User: An arginine sits beside leucines and aromatic rings at a helical site on my target, a lysozyme inhibitor LprI family protein from Collimonas sp.

The target sequence is: MFKVGVAVVIAVLFFHANSFADDGKSFTKQFYICEKKADAVTPEILDCVSQEFTKQDVRLNKAYRDLLSKLPQEKAEELRKVQRAWLGYVQAKCSFLYDGHELSGQEDRVAANYCSIQERAERATDLELLSNRF

The starting minibinder is: MTKEELKKEGRKLVKEMIKILNKASKEIGFLIRDLKYVFEIALDGGDSEFFESYANSAAKFIKDEKDKEKYKKLMEEVKEILKKLS

Folding the sequences together gives this model.
């Protein structure tokens, strides 16, 4: 999983300057620099994820508010329900990855945190694309 | 209290809940930041059940019983605010 994620990051960085939007699965440049500097030290990796989470959360919030502002009242209520369902799904999924069973609890804890920033980046992209349709 | 005063009080209470979670574990950062987002979404519809469900799932990670009790009391106060906003 993490090796695959690193390979995807490298491919995204090669994607060219003419692609200004990440594919919704990429994190900020600052995150990858932070992660490299952490050199697999778990507390430092968790700090990198926390910083990236803040950025992706701001992005997601903005995308959500922008889309809400474009929708008539009835559709806005539907979007709120969709977003609540989505957040419930993410919480359950990422908590499942955190299960922390006896095998490798440390990797499970990191995986849950990666899950949270990945899901947010993808959701922000979805909402941004929807916002362009209205 | 006005709607804006209720929202401000709710945000203050959520901030206190987050302090307890930060003390409990750095590894649950994914839940900690989500709690703010969940509260802001719940404010749009006054959805106290959505907030409570999420906040309860985070309570599992609080090992100190006094901290868990304080967290749950704060959660009930936020829930009551959300009901008033519905």
């Amino acid at each position: 999983m993490f090796k695959v994620g690193v390979a995807v990051v490298i491919a995204v960085l090669f994607f060219h300057a003419n692609s200004f939007a990440d594919d919704g699965k990429s994190f900020t440049k600052q995150f990858y620099i932070c992660e490299k500097k952490a050199d697999a030290v778990t507390p430092e990796i968790l700090d990198c994820v926390s910083q990236e989470f803040t950025k992706q959360d701001v992005r997601l919030n903005k995308a959500y508010r922008d889309l809400l502002s474009k929708l008539p009242q009835e559709k806005a209520e539907e979007l709120r329900k969709v977003q609540r369902a989505w957040l419930g799904y993410v919480q359950a999924k990422c908590s499942f990855l955190y299960d922390g069973h006896e095998l490798s609890g440390q990797e499970d804890r990191v995986a849950a945190n990666y899950c949270s920033i990945q899901e947010r980046a993808e959701r922000a992209t979805d909402l941004e694309l929807l916002s362009n349709r209205f | 209290m006005t709607k804006e005063e209720l929202k401000k009080e709710g945000r203050k209470l959520v901030k206190e809940m987050i302090k307890i979670l930060n003390k409990a574990s750095k590894e649950i950062g994914f839940l900690i930041r989500d709690l703010k987002y969940v509260f802001e979404i719940a404010l749009d519809g006054g959805d106290s059940e959505f907030f409570e469900s999420y906040a309860n799932s985070a309570a599992k990670f609080i090992k100190d019983e006094k901290d868990k009790e304080k967290y749950k009391k704060l959660m009930e106060e936020v829930k009551e605010i959300l009901k008033k906003l519905s």

How should I read the outcomes of swaps in this binder?

Expert: As predictions: every structure and verdict here comes from computation, and none from measured affinity. Each candidate is compared with the working design, the best so far. For now that is the starting binder, which has no reliable placement on the target.

User: What happens with Y37Q and V38A in helix 2, plus Y54F in helix 3?

Expert: The modelled interface improves greatly, and this becomes the working design. The binder now settles into a definite pose. Its Q37 lies against target L87 and hydrogen-bonds to target R120, F54 rests on target L87 and Q91, and A38 just grazes that leucine. Smaller side chains may let both helices approach it, though no single swap can take the credit.

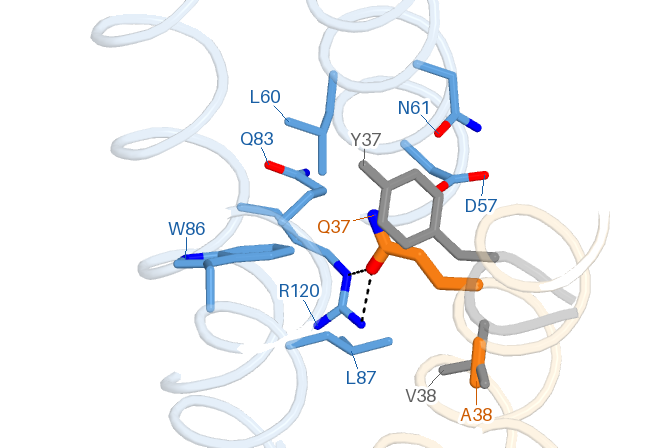
Y37Q and V38A are shown near target L87 and R120, with old side chains in gray, new ones in orange and target residues in blue. The close-ups each come from a single predicted structure, whose polar contacts are dashed; the description keeps to bonds found in a majority of the models.

User: How about R33S, A38I and F54S?

Expert: This is a far poorer predicted binder, with no dependable pose. In the working design, R33 leans on target F53 and hydrogen-bonds to target N113 and S116. Removing the binder's F54 ring or crowding position 38 could also spoil the fit around target L87.

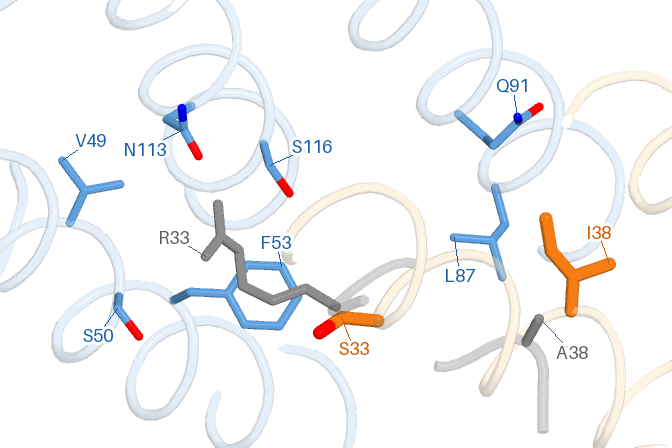
R33S and A38I appear with target F53, L87, N113 and S116.

User: And D34N in helix 2, with F50W and F61Y in helix 3?

Expert: Together they are expected to hurt badly, and the binder can no longer be placed with confidence. Neutral asparagine cannot keep D34's salt bridge to target R120, and tryptophan may be too bulky where F50 meets target R84 and L87. The effect of changing F61, which lies on target Y98, cannot be separated out.

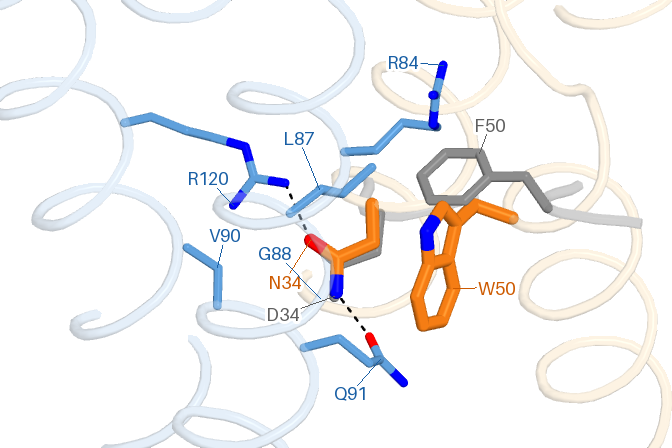
D34N and F50W are drawn with target R84, L87 and R120.

User: What do L31P, Q37A and A38L do in helix 2?

Expert: The modelled interface deteriorates sharply, leaving no clear pose. Proline lacks the backbone NH a helix needs, so it may distort the stretch where L31 touches target Q91. Alanine cannot make Q37's hydrogen bond to target R120, and position 38 again gains bulk.

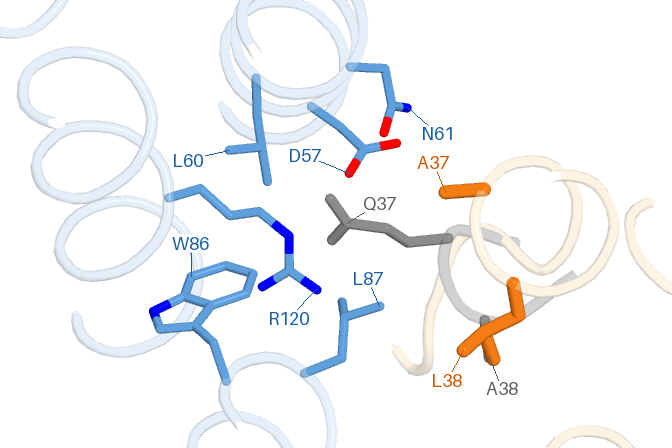
Q37A and A38L are shown beside target W86, L87 and R120.

User: What about I18V in helix 1, with R33M?

Expert: This candidate is expected to be a stronger binder, and both swaps carry forward. Methionine keeps the contact with target F53 while giving up arginine's hydrogen bonds to target N113 and S116. Position 18 has no lasting contact before or after, so R33M is the likelier cause, perhaps because it removes a positive charge near target R120.

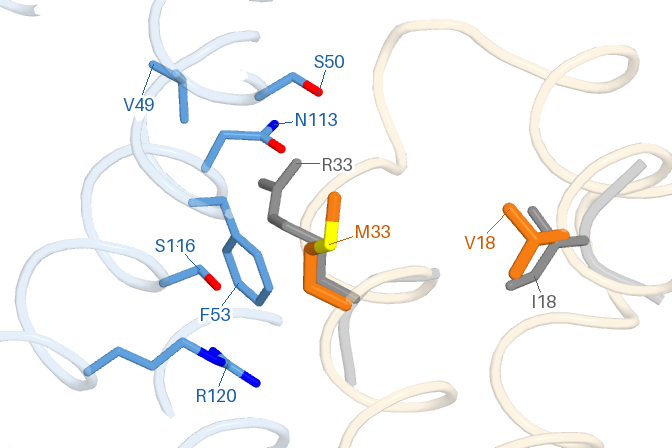
R33M and I18V appear with target F53, N113, S116 and R120.

User: Suppose we make E27D in the loop before helix 2, M33Q, and K70E in helix 4?

Expert: Predicted binding is about the same, so the working design stays. Like the glutamate, D27 hydrogen-bonds to target Y98, and it adds a salt bridge to target R109. Q33 stays on target F53 and gains a backbone hydrogen bond with target R120, while the binder's Q37 switches from that arginine to target N61. Position 70 stays clear of the target. Extra polar contacts need not bring a net gain.

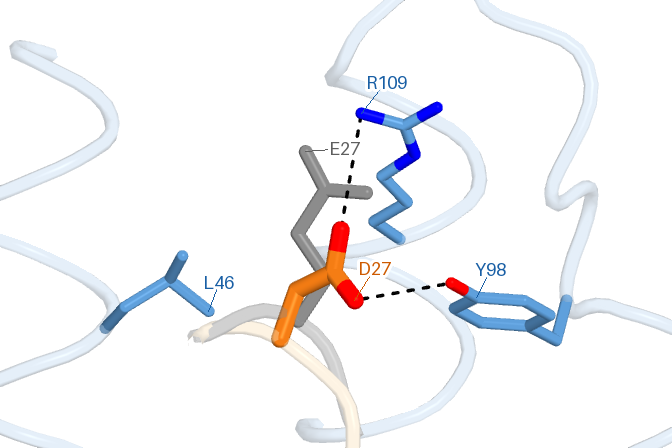
E27D is shown with target L46, Y98 and R109.

User: How do A38E and F61Q fare?

Expert: They make a much poorer predicted binder. E38 forms a salt bridge with target R120, but the pose shifts and the binder's E27 loses contacts with target R109 and N113. Q61 only brushes target S95, whereas phenylalanine lay against target Y98. The new charge pair apparently cannot make up for these losses.

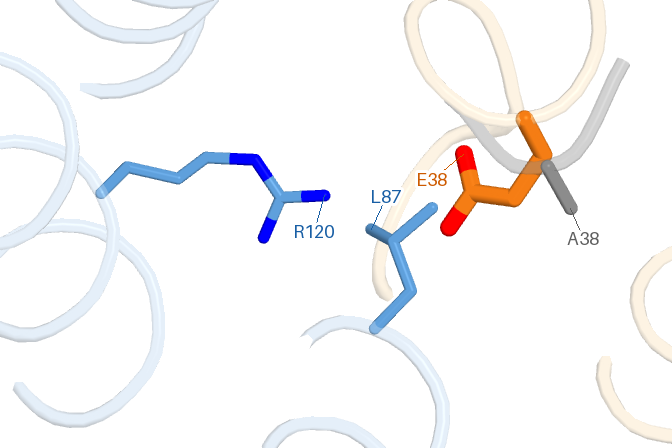
A38E is drawn beside target L87 and R120.

User: What of F30Y in helix 2, with Q37L and F50A?

Expert: This is expected to be a far weaker binder. Y30 keeps phenylalanine's contacts with target C94, S95, Y98, A112 and N113, though its hydroxyl may be costly to bury. L37 reaches target L60 but cannot hydrogen-bond to target R120, and A50 loses the ring's packing on target R84 and L87. Binder L31 and S57 also let go of target Q91, so several losses could contribute.

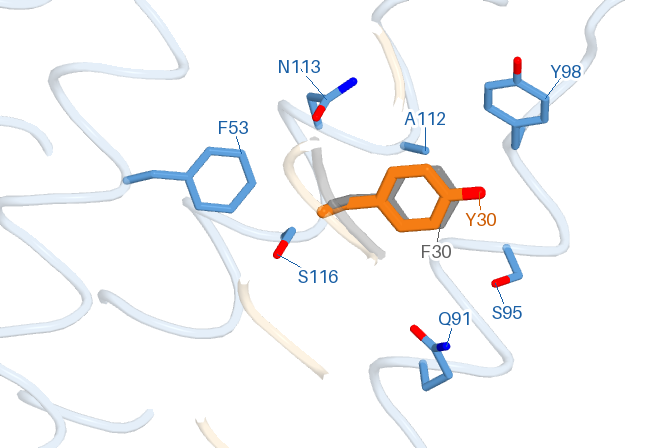
F30Y appears among target S95, Y98, A112 and N113.

User: And M33E, I41V in helix 2, and F54A?

Expert: The modelled interface deteriorates. E33 still touches target F53 but brings a negative charge close to target D57. V41 keeps target R84 while losing target Q83 and L87, and A54 also falls short of that leucine. Repulsion and thinner packing probably outweigh a new salt bridge between binder K36 and target D57.

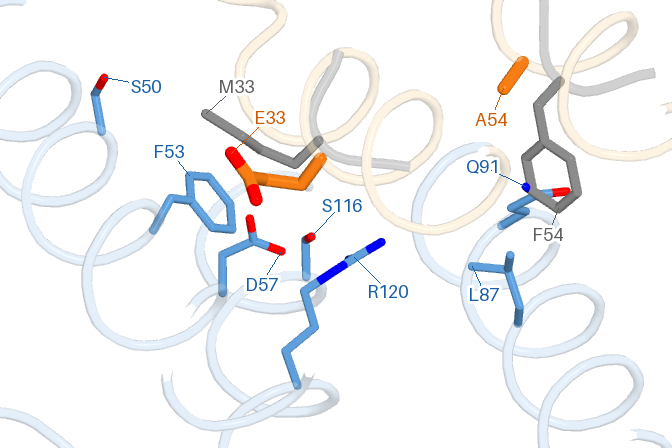
M33E and F54A are shown with target F53, D57, L87 and Q91.

User: What follows from E27I, L31E and F61L?

Expert: These swaps are expected to hurt a great deal. I27 contacts target L46 and R109 but loses the hydrogen bonds with target Y98 and N113. E31 pairs with target R109 instead of resting on target Q91, and L61 has no lasting contact. Both swaps beside target Y98 thus release it, which may explain part of the drop.

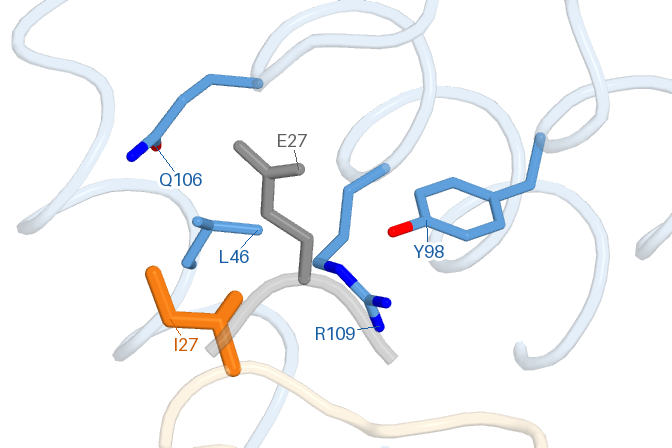
E27I is drawn with target L46, Y98, Q106 and R109.

User: How about I28V in the loop, with M33Q?

Expert: The modelled interface is about as good as before, and neither swap is kept. V28, like isoleucine, only skims target Y98. Q33 again adds a backbone hydrogen bond with target R120 as binder Q37 turns to target N61, which looks like an even trade.

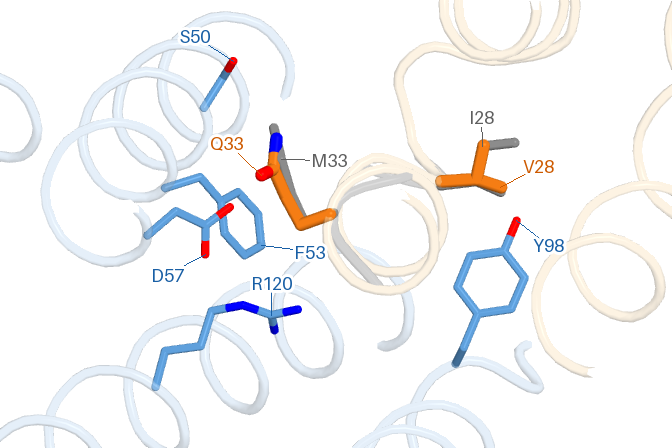
M33Q and I28V appear with target F53, Y98 and R120.

User: What about K26E in the loop, with F30N and I41V?

Expert: The result is a far poorer predicted binder. N30 hydrogen-bonds to target R109 but gives up the ring's packing on target C94, S95, Y98 and A112. V41 again loses target L87, while position 26 is marginal either way. A small polar side chain seems a poor filler for the space F30 occupies.

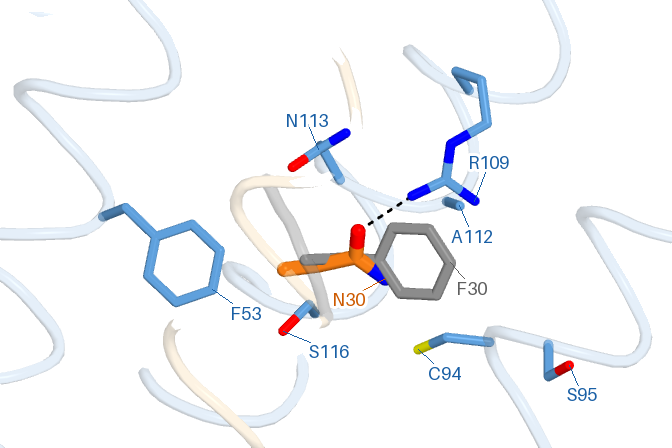
F30N is shown among target F53, C94, S95, R109 and N113.

User: And I32R in helix 2, with S57E in helix 3?

Expert: A much weaker binder is expected. R32 reaches target F53, where isoleucine made no lasting contact, and E57 loses serine's hydrogen bond to target Q91. The binder shifts, bringing its D34 near the like-charged target D57 and breaking the backbone hydrogen bonds that link its E27 and F30 to target N113. Either swap could drive that movement.

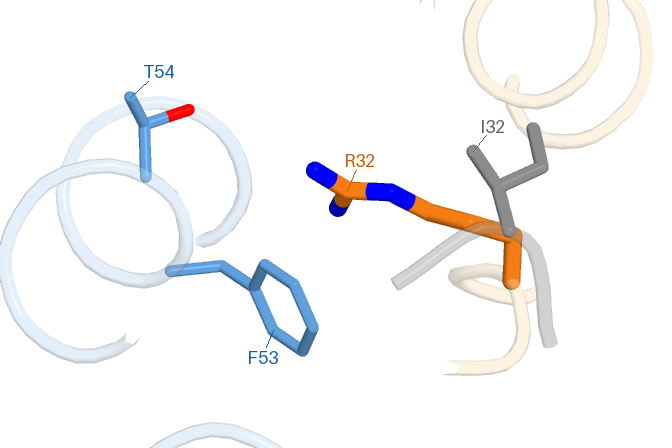
I32R is drawn beside target F53 and T54.

User: What do L31H and A38Y give?

Expert: The modelled interface deteriorates severely. H31 leaves target Q91 and hydrogen-bonds to target S50, while Y38 bonds to target D57, away from alanine's neighbor, target L87. These contacts belong to a shifted pose in which binder E27 loses target R109 and N113, and binder F30 loses target C94. The original pose may have no room for the new rings.

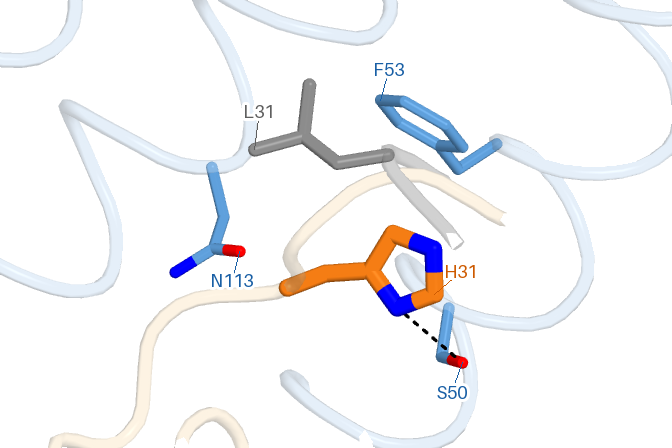
L31H appears with target S50, F53 and N113, with the old binder laid onto the new pose.

User: How do E27Y, M33S and F61Y fare?

Expert: They are expected to help, and all three enter the working design. Y27 spreads over target L46, Y98, Q106 and R109 while keeping the backbone hydrogen bond with target N113. S33 stays against target F53 and hydrogen-bonds to target D57 and R120, and binder Q37 turns to target L60 and N61. Y61 preserves the packing on target Y98.

Broader loop packing and a well-placed serine hydroxyl plausibly supply the gain. S33 and Y61 each appear in an earlier, much poorer candidate, which suggests the accompanying swaps are the trouble there.

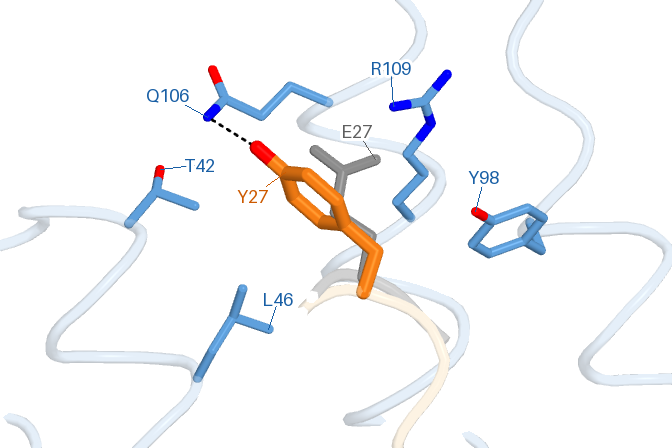
E27Y is shown with target L46, Y98, Q106 and R109.

User: What about E16K in helix 1, with Y27E and A38I?

Expert: This is a much poorer predicted binder, without a trustworthy pose. E16 has no lasting target contact to lose. Y27E removes the ring's broad packing, but earlier working designs dock with glutamate there. Suspicion therefore falls on A38I, which adds a branched side chain next to target L87.

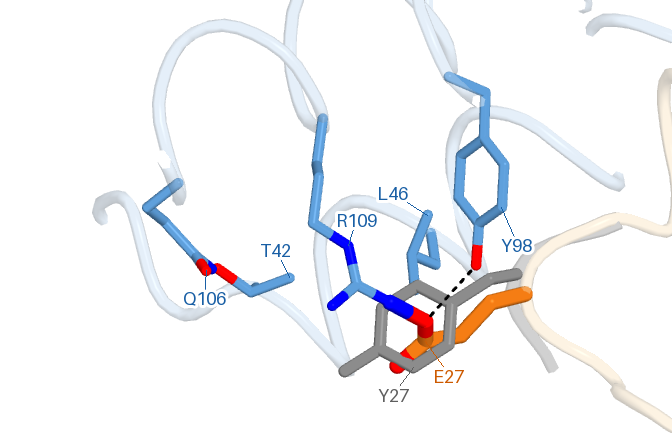
Y27E is drawn with target L46, Y98, Q106 and R109.

User: And F30L with F50L?

Expert: The pair is expected to hurt greatly, and no convincing pose remains. In the working design, F30 nestles among target F53, C94, S95, Y98, A112 and N113, and F50 covers target R84 and L87. Leucine is also hydrophobic, so ring size and shape seem to matter at one or both positions.

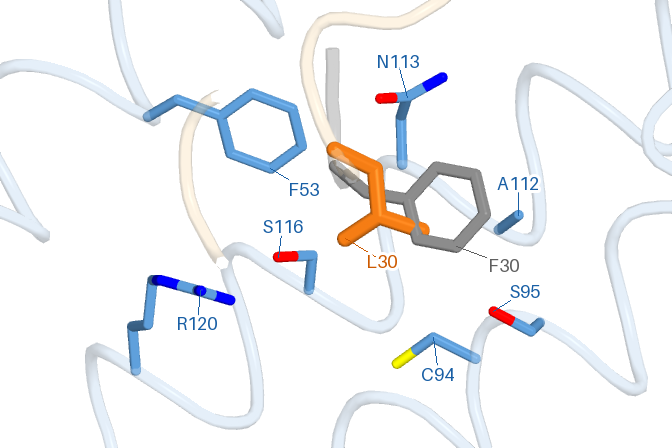
F30L appears among target F53, C94, S95, A112 and N113.

User: Which design comes out best overall?

Expert: The one carrying I18V, E27Y, R33S, Y37Q, V38A, Y54F and F61Y. It is a far better predicted binder than the start, with a confidently modelled interface.

Its sequence is: MTKEELKKEGRKLVKEMVKILNKASKYIGFLISDLKQAFEIALDGGDSEFFESFANSAAKYIKDEKDKEKYKKLMEEVKEILKKLS

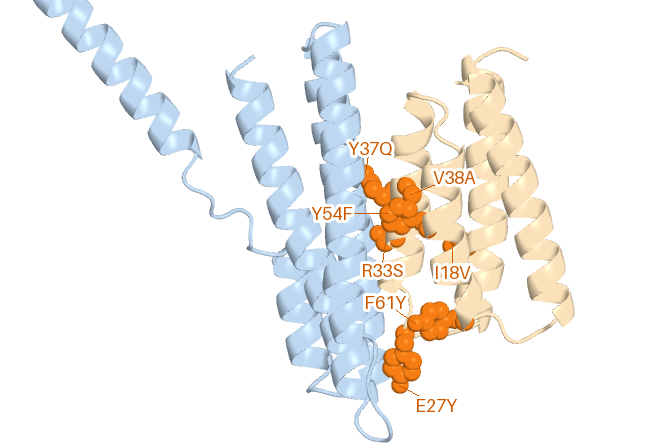
The final complex shows the target in pale blue and the binder in pale orange, with side chains that differ from the start as orange spheres.

User: So what does this target want from a binder?

Expert: The predictions favor aromatic and hydrophobic packing on two patches, although the grouped swaps make each position's role an inference. Around target Y98, they favor phenylalanine at binder position 30, tyrosine at 27 and an aromatic ring at 61, with backbone hydrogen bonds tying 27 and 30 to target N113. Around target L87, they favor binder F50, F54 and I41, with a small alanine at 38.

Between the patches, they favor matched polar groups. Binder D34 pairs with target R120, an uncharged residue suits position 33, with serine bonding to target D57 and R120, and binder Q37 bonds to target N61. Binder L31 and S57 hold target Q91. At the rim, binder E40 and D44 pair with target R65, and binder D47 with target R84, though no swap tests these.

The predictions argue against bulk at 38, proline in helix 2, a negative charge near target D57, and smaller side chains in place of the contacting rings. They also disfavor a new salt bridge or hydrogen bond that comes at the price of moving the binder off its existing contacts.